# Side-chain replacements in a nanobody against an SH3 ligand-binding protein

The target was the ligand-binding protein SH3 from an Acidobacteriota bacterium.

Target sequence: MQTPHRKVRIKLEHRIEYPDPIRVEAGERVNVGREDADSPGWKWCKAADGREGWVPVELLSGEGAEATVLQDYSARELEVRPGEEVIVEEARHDWLLVRNGEGKRGWIPAWNTEPL

Starting nanobody, numbered sequentially along the chain: QVQLVESGGGLVQPGGSLRLSCAASGIDIRIYIVGWYRQAPGKQRELVARSIWEDSIKYADSVKGRFTISRDNDKSTVYLQMNSLKPEDTAVYYCNIKRFSLTPEIPDESWGQGTQVTVSS

In silico complex, binder last:
């Protein structure tokens, strides 16, 4: 039995305040910075184009001040409002990469969602 | 602008109990990491208790089994129940809320003004 991409319902609003988050393709090198003690699994990174953002540690090759990104990634978040249904494409460290009915993709906190 | 108002501090004898409250009016604390920190004179502020999401709670070793953090989401209020208090618990206690997002390096974070807890022996 195959499990399709699951849908979830938004229970808490998510708004974004920061334009231009980090966006990288597989094979790009990034500078790797600090972790946040309260949000394990993310490291602050800076791409060659100057964009910055939190990146899942499993997408970074090796340890140290620089890493190669292992998969295309953007820290783009998605604005969502209660009652929306979205399709979950990935789940990483309490965040979900989702796609809405307009085809827009972005990250939202998993806690903002509930099962259908 | 988030306003945090602590209450419930005071003077108590060793072995006593206090319940601290932190009112976070006007915000939905369910989307925040919430915590209590304390600072004794001449010392750095240290973590006491932190609630990350539902059941992800961390306590300082020195307070485990004696202190309990909790939330009342309907009242946007965070609590710290402090039992079996010791003179070493004397400090100013600060409420903290923090929201992690994927873009800002420094999380959106707010602190209360603090409430004094004094355990006299």
């Amino acid at each position: 039995m195959q499990t399709p991409h699951r849908k979830v319902r938004i229970k808490l609003e998510h708004r974004i305040e920061y334009p231009d988050p980090i966006r990288v393709e597989a094979g790009e090198r990034v500078n790797v910075g600090r972790e946040d003690a309260d949000s394990p699994g993310w490291k602050w990174c800076k791409a060659a184009d100057g964009r910055e953002g939190w990146v899942p540690v499993e997408l970074l090759s090796g340890e140290g001040a620089e890493a190669t990104v292992l998969q295309d990634y953007s820290a783009r978040e998605l604005e969502v409002r209660p009652g929306e249904e979205v399709i979950v494409e990935e789940a990483r460290h309490d965040w979900l990469l989702v796609r809405n009915g307009e085809g827009k993709r972005g990250w939202i906190p998993a806690w903002n969602t509930e099962p259908l | 602008q988030v306003q945090l108002v602590e209450s419930g501090g005071g003077l108590v004898q060793p072995g006593g109990s206090l319940r601290l409250s932190c009112a976070a009016s006007g915000i939905d604390i369910r989307i925040y990491i919430v915590g209590w920190y304390r600072q004794a004179p001449g010392k750095q502020r240290e973590l006491v208790a932190r609630s990350i999401w539902e059941d992800s709670i961390k306590y300082a070793d020195s307070v485990k089994g004696r202190f309990t953090i909790s939330r009342d989401n309907d009242k946007s209020t965070v609590y710290l129940q402090m039992n079996s208090l010791k003179p070493e618990d004397t400090a100013v206690y600060y409420c903290n809320i923090k929201r992690f997002s994927l873009t800002p390096e420094i999380p959106d974070e707010s602190w209360g003004q603090g409430t004094q807890v004094t355990v006299s022996s």

Everything said here about structures and binding comes from computational prediction, not measurement.

## I33L/L102S

With I33L/L102S, the binder was predicted to hold the target far less firmly than the starting design, which remained the template, meaning the best design so far. In CDR3, L102 had packed against the target's W42, E77, W95 and W107, while its backbone hydrogen-bonded to W54 and E77. I33, in CDR1, had only grazed the target's D38 and S39. The new design could not be placed reliably. Serine probably left the aromatic pocket underfilled, although the replacements were not tested separately.

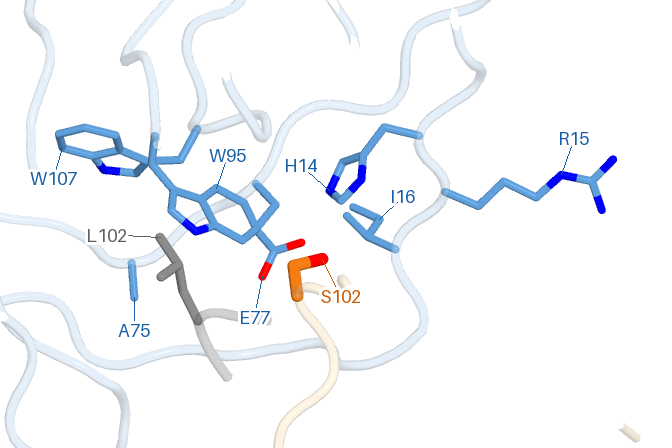
L102S, laid onto the earlier design's pose near target residues E77, W95 and W107, with the old side chain gray, the new one orange and the target's residues blue. In every panel, a dashed line is a polar contact in that particular model; a bond that most other predictions lack is treated as absent in the text.

## F100W/P107A

In the models, F100W/P107A made the binder about as sticky toward the target as before, and the template stayed. F100 in CDR3 had rested against the target's D36, S39, W42, W54 and W95, whereas the larger tryptophan lay against D94 and W95. Binder position 107 traded a faint touch on the target's R34 and D36 for one on Y18. New contacts elsewhere, including a hydrogen bond from the binder's S101 to the target's E77, may have offset the lost packing.

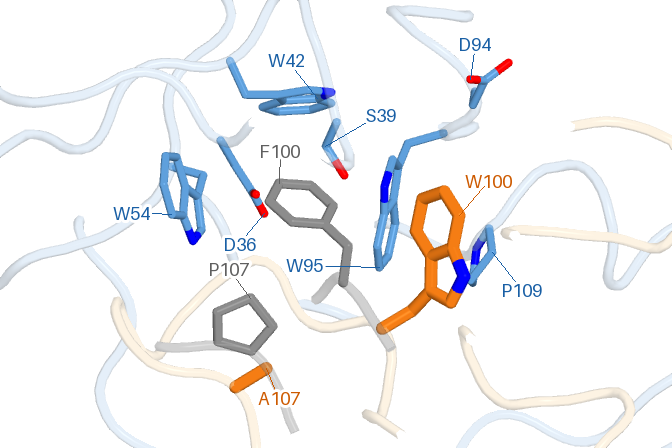
F100W/P107A, with target residues including W42, W54, D94 and W95.

## R30K/L102I

R30K/L102I appeared to impair predicted binding severely and was dropped. R30 in CDR1 had leaned on the target's L12, and L102 had occupied the tryptophan pocket. No dependable pose emerged for the new design. Both replacements look conservative, but isoleucine branches right beside the backbone, which may fit poorly where that backbone bonds to the target's W54. A contribution from R30K could not be excluded.

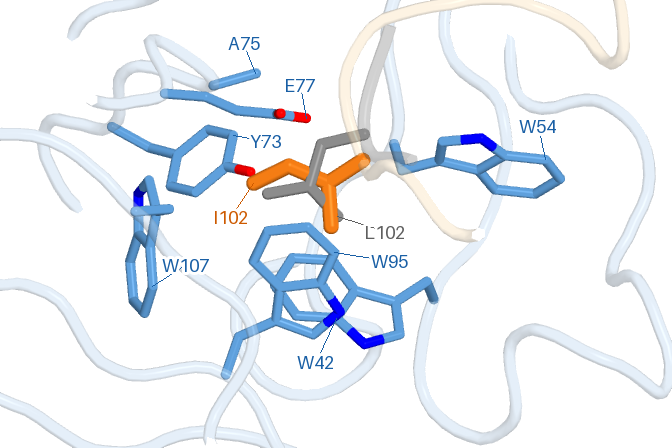
L102I, with target residues including W42, W54, W95 and W107.

## F100W/T103L

The F100W/T103L form was predicted to grip the target far less tightly, so the template was kept. T103 in CDR3 had sat against the target's Y18 and P21, and the new design's position was too uncertain to read contacts from. Because F100W had been tolerated alongside P107A, suspicion fell on T103L. Leucine is bulkier than threonine and lacks its hydroxyl, and either difference could matter here.

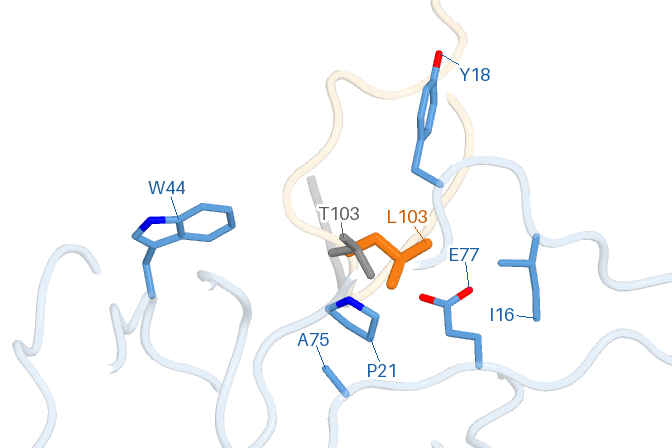
T103L, with target residues including Y18, P21 and E77.

## R30L/T103F

R30L/T103F was predicted to render the binder less potent at binding than the template, and was not carried forward. The old side chains had packed on the target's L12 (from R30) and on Y18 and P21 (from T103), but the new complex had no trustworthy pose. Phenylalanine might seem a natural partner for tyrosine and proline rings. The result instead hinted again that position 103 had little room for a large hydrophobic group, though R30L may have contributed.

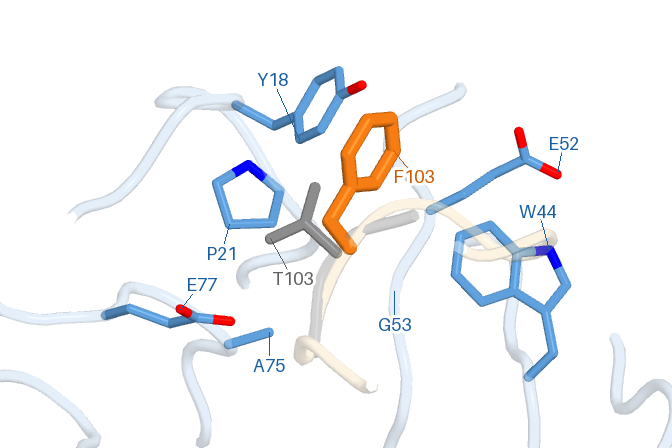
T103F, with target residues including Y18, P21, W44 and E77.

## F100G/L102T/T103P/E105S

The binder bearing F100G/L102T/T103P/E105S fell far short of the template in predicted binding and was set aside. Glycine removed the ring at 100, threonine shortened the pocket residue at 102, and proline constrained the backbone at 103. Serine removed the charge of E105, which had formed a salt bridge with the target's R34 and packed on W44. With so much of CDR3 altered and no reliable pose, no single cause could be identified.

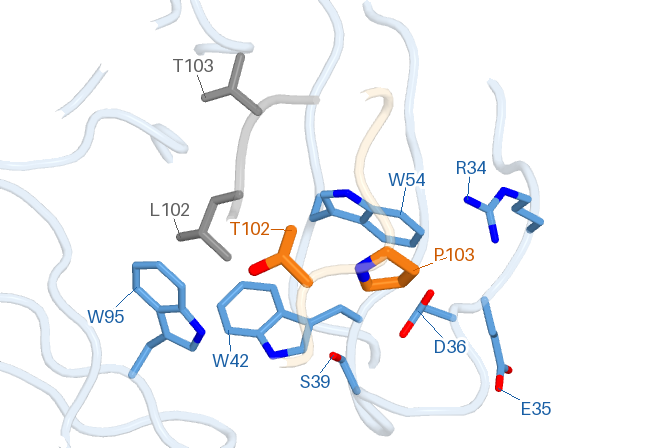
L102T/T103P, laid onto the earlier design's pose, with target residues including W42, W54 and W95.

## W53S/P104V

With W53S/P104V, the binder was predicted to hold the target more firmly, and this design became the template. In CDR2, the small S53 still packed on the target's W111, and the binder's I52 took over from its E54 as another partner for that ring. V104 gave up proline's packing on the target's Y18 but kept the backbone hydrogen bond to W54.

Nearby, the binder's S101 gained a backbone hydrogen bond to the target's W54, and T103 reached E77. Removing a bulky tryptophan or a rigid proline may have let the loops settle better, but the credit belonged to the pair.

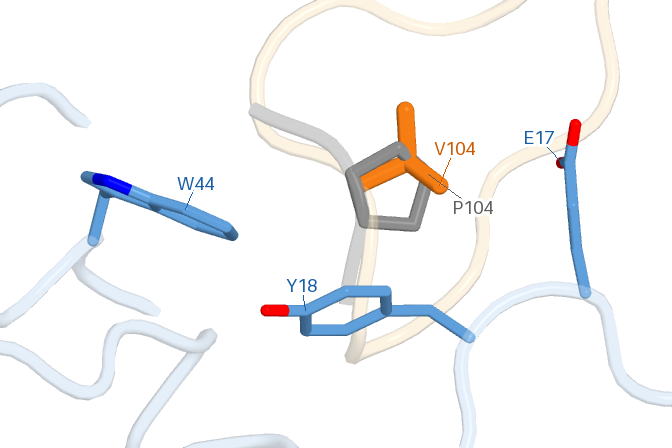
P104V, with target residues E17, Y18 and W44.

## K98E/V104L

K98E/V104L made the modelled binder less sticky toward the target, and the W53S/P104V template stayed. K98 in CDR3 had formed salt bridges with the target's D36 and D38. Glutamate made no lasting contact, and the salt bridge from the binder's R50 to D38 also disappeared. L104 picked up packing on the target's Y18 and kept its backbone bond to W54. Placing a negative charge near an acidic loop was the likelier cause of the decline.

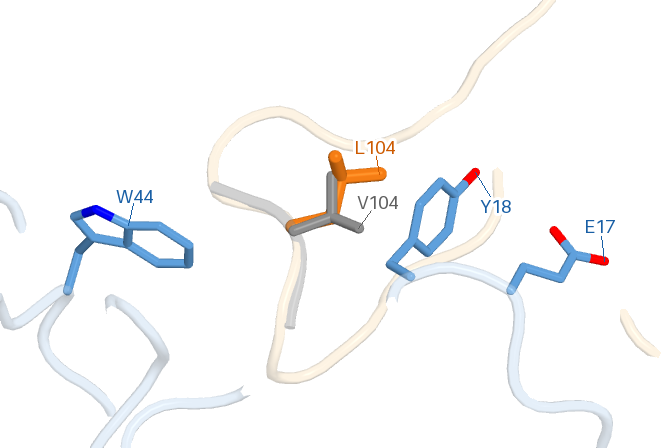
V104L, with target residues E17, Y18 and W44.

## R50Q/S53R/K98I/I106T

R50Q/S53R/K98I/I106T appeared to weaken predicted binding and was not kept. R50 in CDR2 and K98 had both formed salt bridges with the target's D38, and R50 had also hydrogen-bonded to the backbone of A37. Their neutral replacements only brushed D38. R53 still packed on the target's W111, while T106 lost isoleucine's slight touch on R34. The missing positive charges offered the simplest explanation, consistent with the K98E design.

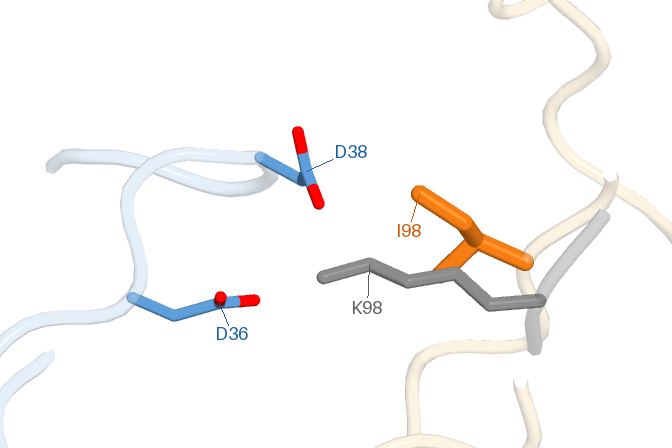
K98I, with target residues D36 and D38.

## Y32N/T103S

The Y32N/T103S form was expected to grip the target about as tightly as the template, which stayed. Neither residue at CDR1 position 32 made steady contact. S103 kept threonine's packing on the target's Y18 and P21 but not on E77. The binder's K98 lost its salt bridge to the target's D36, and S101 its backbone bond to W54, at no evident cost. A small hydroxyl-bearing residue seemed sufficient at 103.

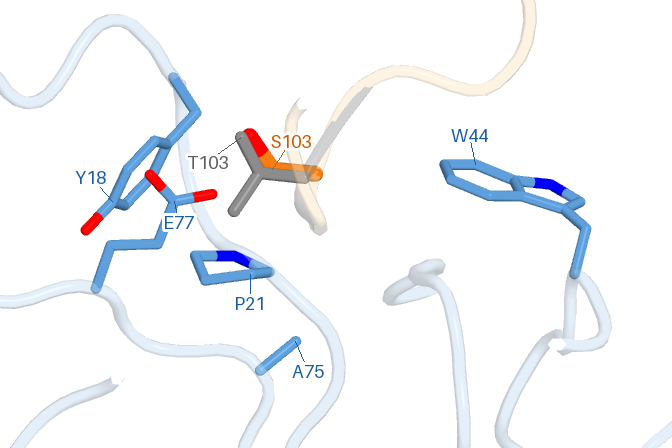
T103S, with target residues including Y18, P21 and E77.

## R30S/I31V/I52T/F100R

R30S/I31V/I52T/F100R left the binder less potent at binding in the predictions, so the template was unchanged. S30 still packed on the target's L12, but the shorter V31 only skimmed it, and T52 lost isoleucine's contact with W111. R100 lay against the target's P109 instead of the tryptophans that phenylalanine had touched, and the binder's K98 loosened its hold on D36 and D38. Thinner packing at several sites plausibly added up.

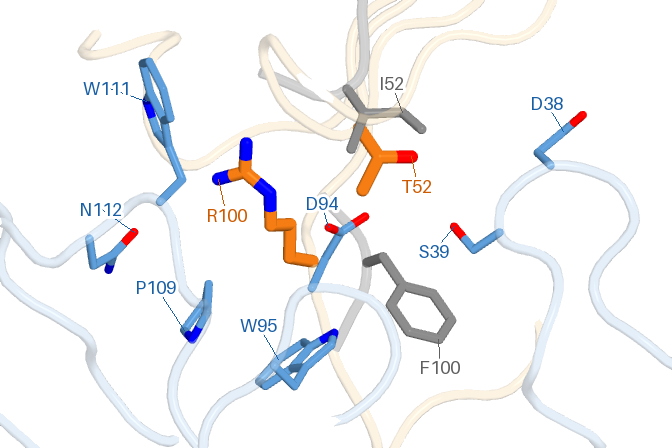
F100R/I52T, with target residues including D38, W95, P109 and W111.

## T103S/D108E

The binder bearing T103S/D108E performed much like the template in predicted binding and did not replace it. S103 again packed on the target's Y18 and P21 while losing E77. At CDR3 position 108, neither aspartate nor the longer glutamate engaged the target steadily. This strengthened the impression that threonine's methyl group was dispensable.

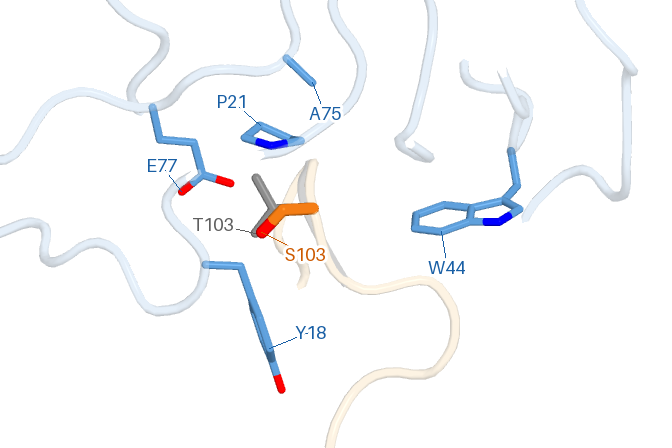
T103S, with target residues including Y18, P21, W44 and E77.

## L102F/V104I

With L102F/V104I, the binder was predicted to hold the target less firmly, and the template stayed. F102 kept leucine's backbone bonds and most of its pocket contacts, and added the target's A75. I104 preserved the backbone bond to W54. However, the binder's F100 lost the target's W42, T103 lost E77, and K98 lost its salt bridge to D36. The bulkier pair may have displaced neighboring residues, though the contacts did not clearly account for the outcome.

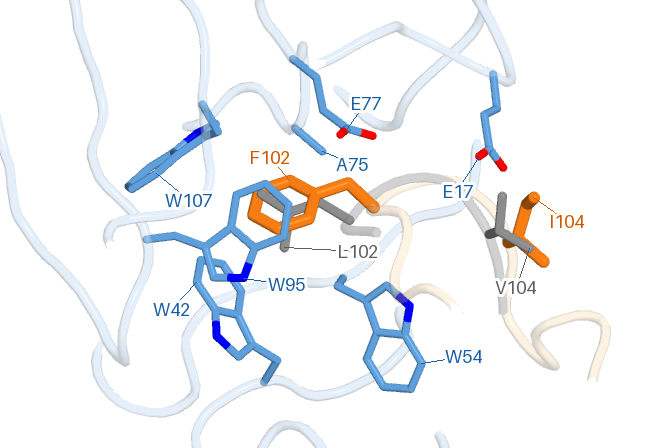
L102F/V104I, with target residues including E17, W42, W54, A75 and W95.

## S56N/R99K/S101R/T103S

S56N/R99K/S101R/T103S left the binder's predicted stickiness roughly unchanged, and none of it was carried forward. N56 in CDR2 gained a hydrogen bond to the target's D94, where serine had made no steady contact. R101 formed a salt bridge with the target's E17 in place of serine's backbone bond to W54. Meanwhile, K99 lost arginine's hydrogen bond to the target's H14, and S103 packed only on P21. Gains and losses apparently cancelled.

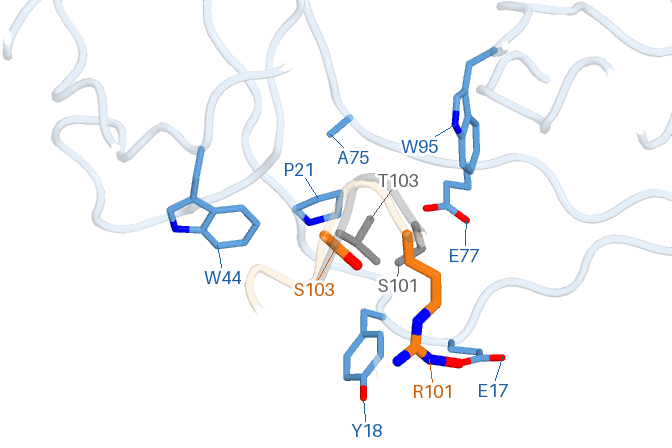
T103S/S101R, with target residues including E17, Y18, P21 and E77.

## I31V/F100L/L102R/T103S

I31V/F100L/L102R/T103S appeared to improve predicted binding and became the new template. R102 kept leucine's packing on the target's W42, W54 and W95 and its backbone bond to W54. It gave up E77 and W107 but formed a salt bridge with D36, which the binder's K98 released. Arginine can lie along aromatic rings while its charged tip reaches an acid, which may explain why it suited this site.

L100 kept the target's W95 and exchanged phenylalanine's other contacts for P109 and W111. S103 now hydrogen-bonded to the target's E77 and the backbone of Y18, while V31 touched L12 only lightly. Since T103S had brought no gain in earlier combinations, the benefit probably depended on its new neighbors.

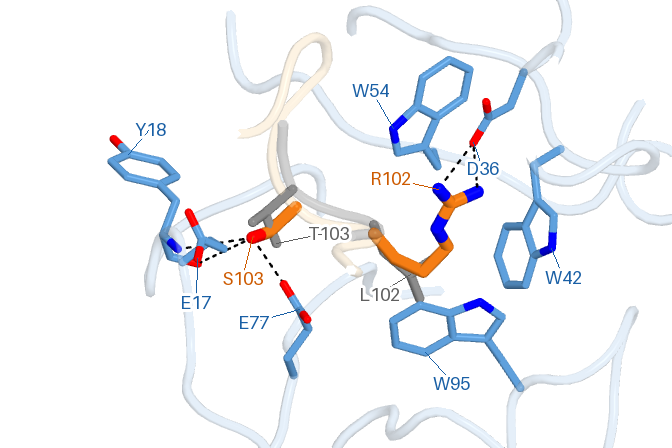
L102R/T103S, with target residues including Y18, D36, W42, W54, E77 and W95.

## S53G/L100Q

The S53G/L100Q form was predicted to grip the target more tightly still, and it became the template. G53 had only a glancing contact with the target's W111, where serine had packed. Q100 retained leucine's packing on W95, P109 and W111, so this site accepted a polar side chain. The binder's V31 settled onto the target's L12, R99 switched its salt bridge from E17 to E13, and E105 lost its backbone bond to R34. Glycine's flexibility may have helped, but the contacts gave no clear explanation.

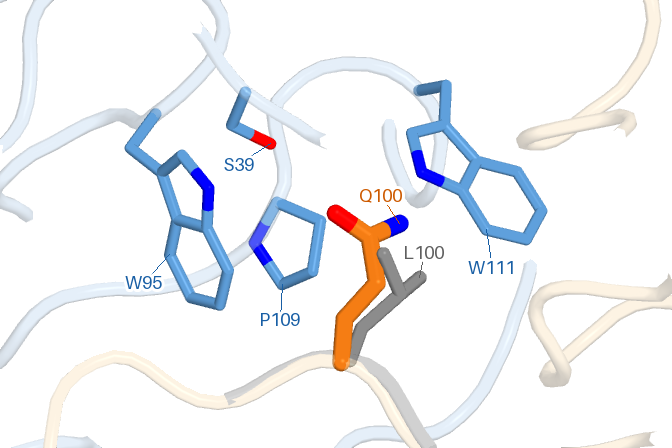
L100Q, with target residues S39, W95, P109 and W111.

## The final design

The best design overall carried I31V/W53G/F100Q/L102R/T103S/P104V. It had a confidently modelled interface and was predicted to bind far better than the starting nanobody.

Final sequence: QVQLVESGGGLVQPGGSLRLSCAASGIDIRVYIVGWYRQAPGKQRELVARSIGEDSIKYADSVKGRFTISRDNDKSTVYLQMNSLKPEDTAVYYCNIKRQSRSVEIPDESWGQGTQVTVSS

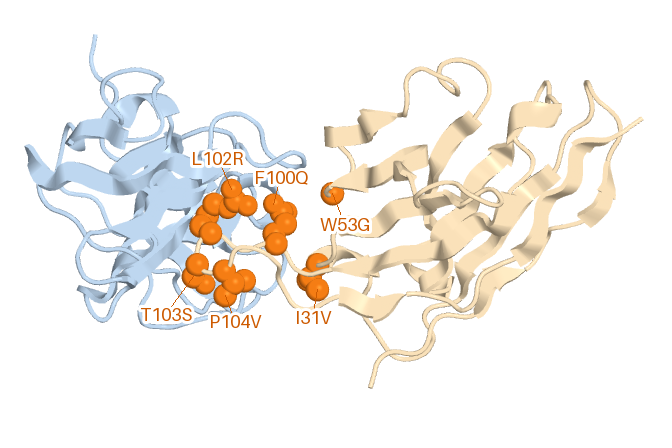
The whole final complex, with the target pale blue, the binder pale orange and the side chains that differ from the start as orange spheres.

## What this target wants from a binder

The predictions favored an interface carried mainly by CDR3, with the backbone at 102 and 104 hydrogen-bonded to the target's W54. The best designs had arginine at 102, spanning the target's W42, W54 and W95 and reaching D36. Beside it, they had glutamine or leucine at 100 against W95, P109 and W111, serine at 103 by Y18 and E77, and valine at 104.

Around that core, the models favored positive R50 and K98 facing the target's D38, and retained negative E105 facing R34. The binder's I52 covered the target's W111, allowing a small residue at 53, while R30 and V31 rested on L12.

Designs fared worse in the predictions when they removed the positive charge at 98, put serine, threonine, isoleucine or phenylalanine at 102, used leucine, phenylalanine or proline at 103, or enlarged V104. Because every replacement came with others, these preferences are best read as combinations that worked together in the models.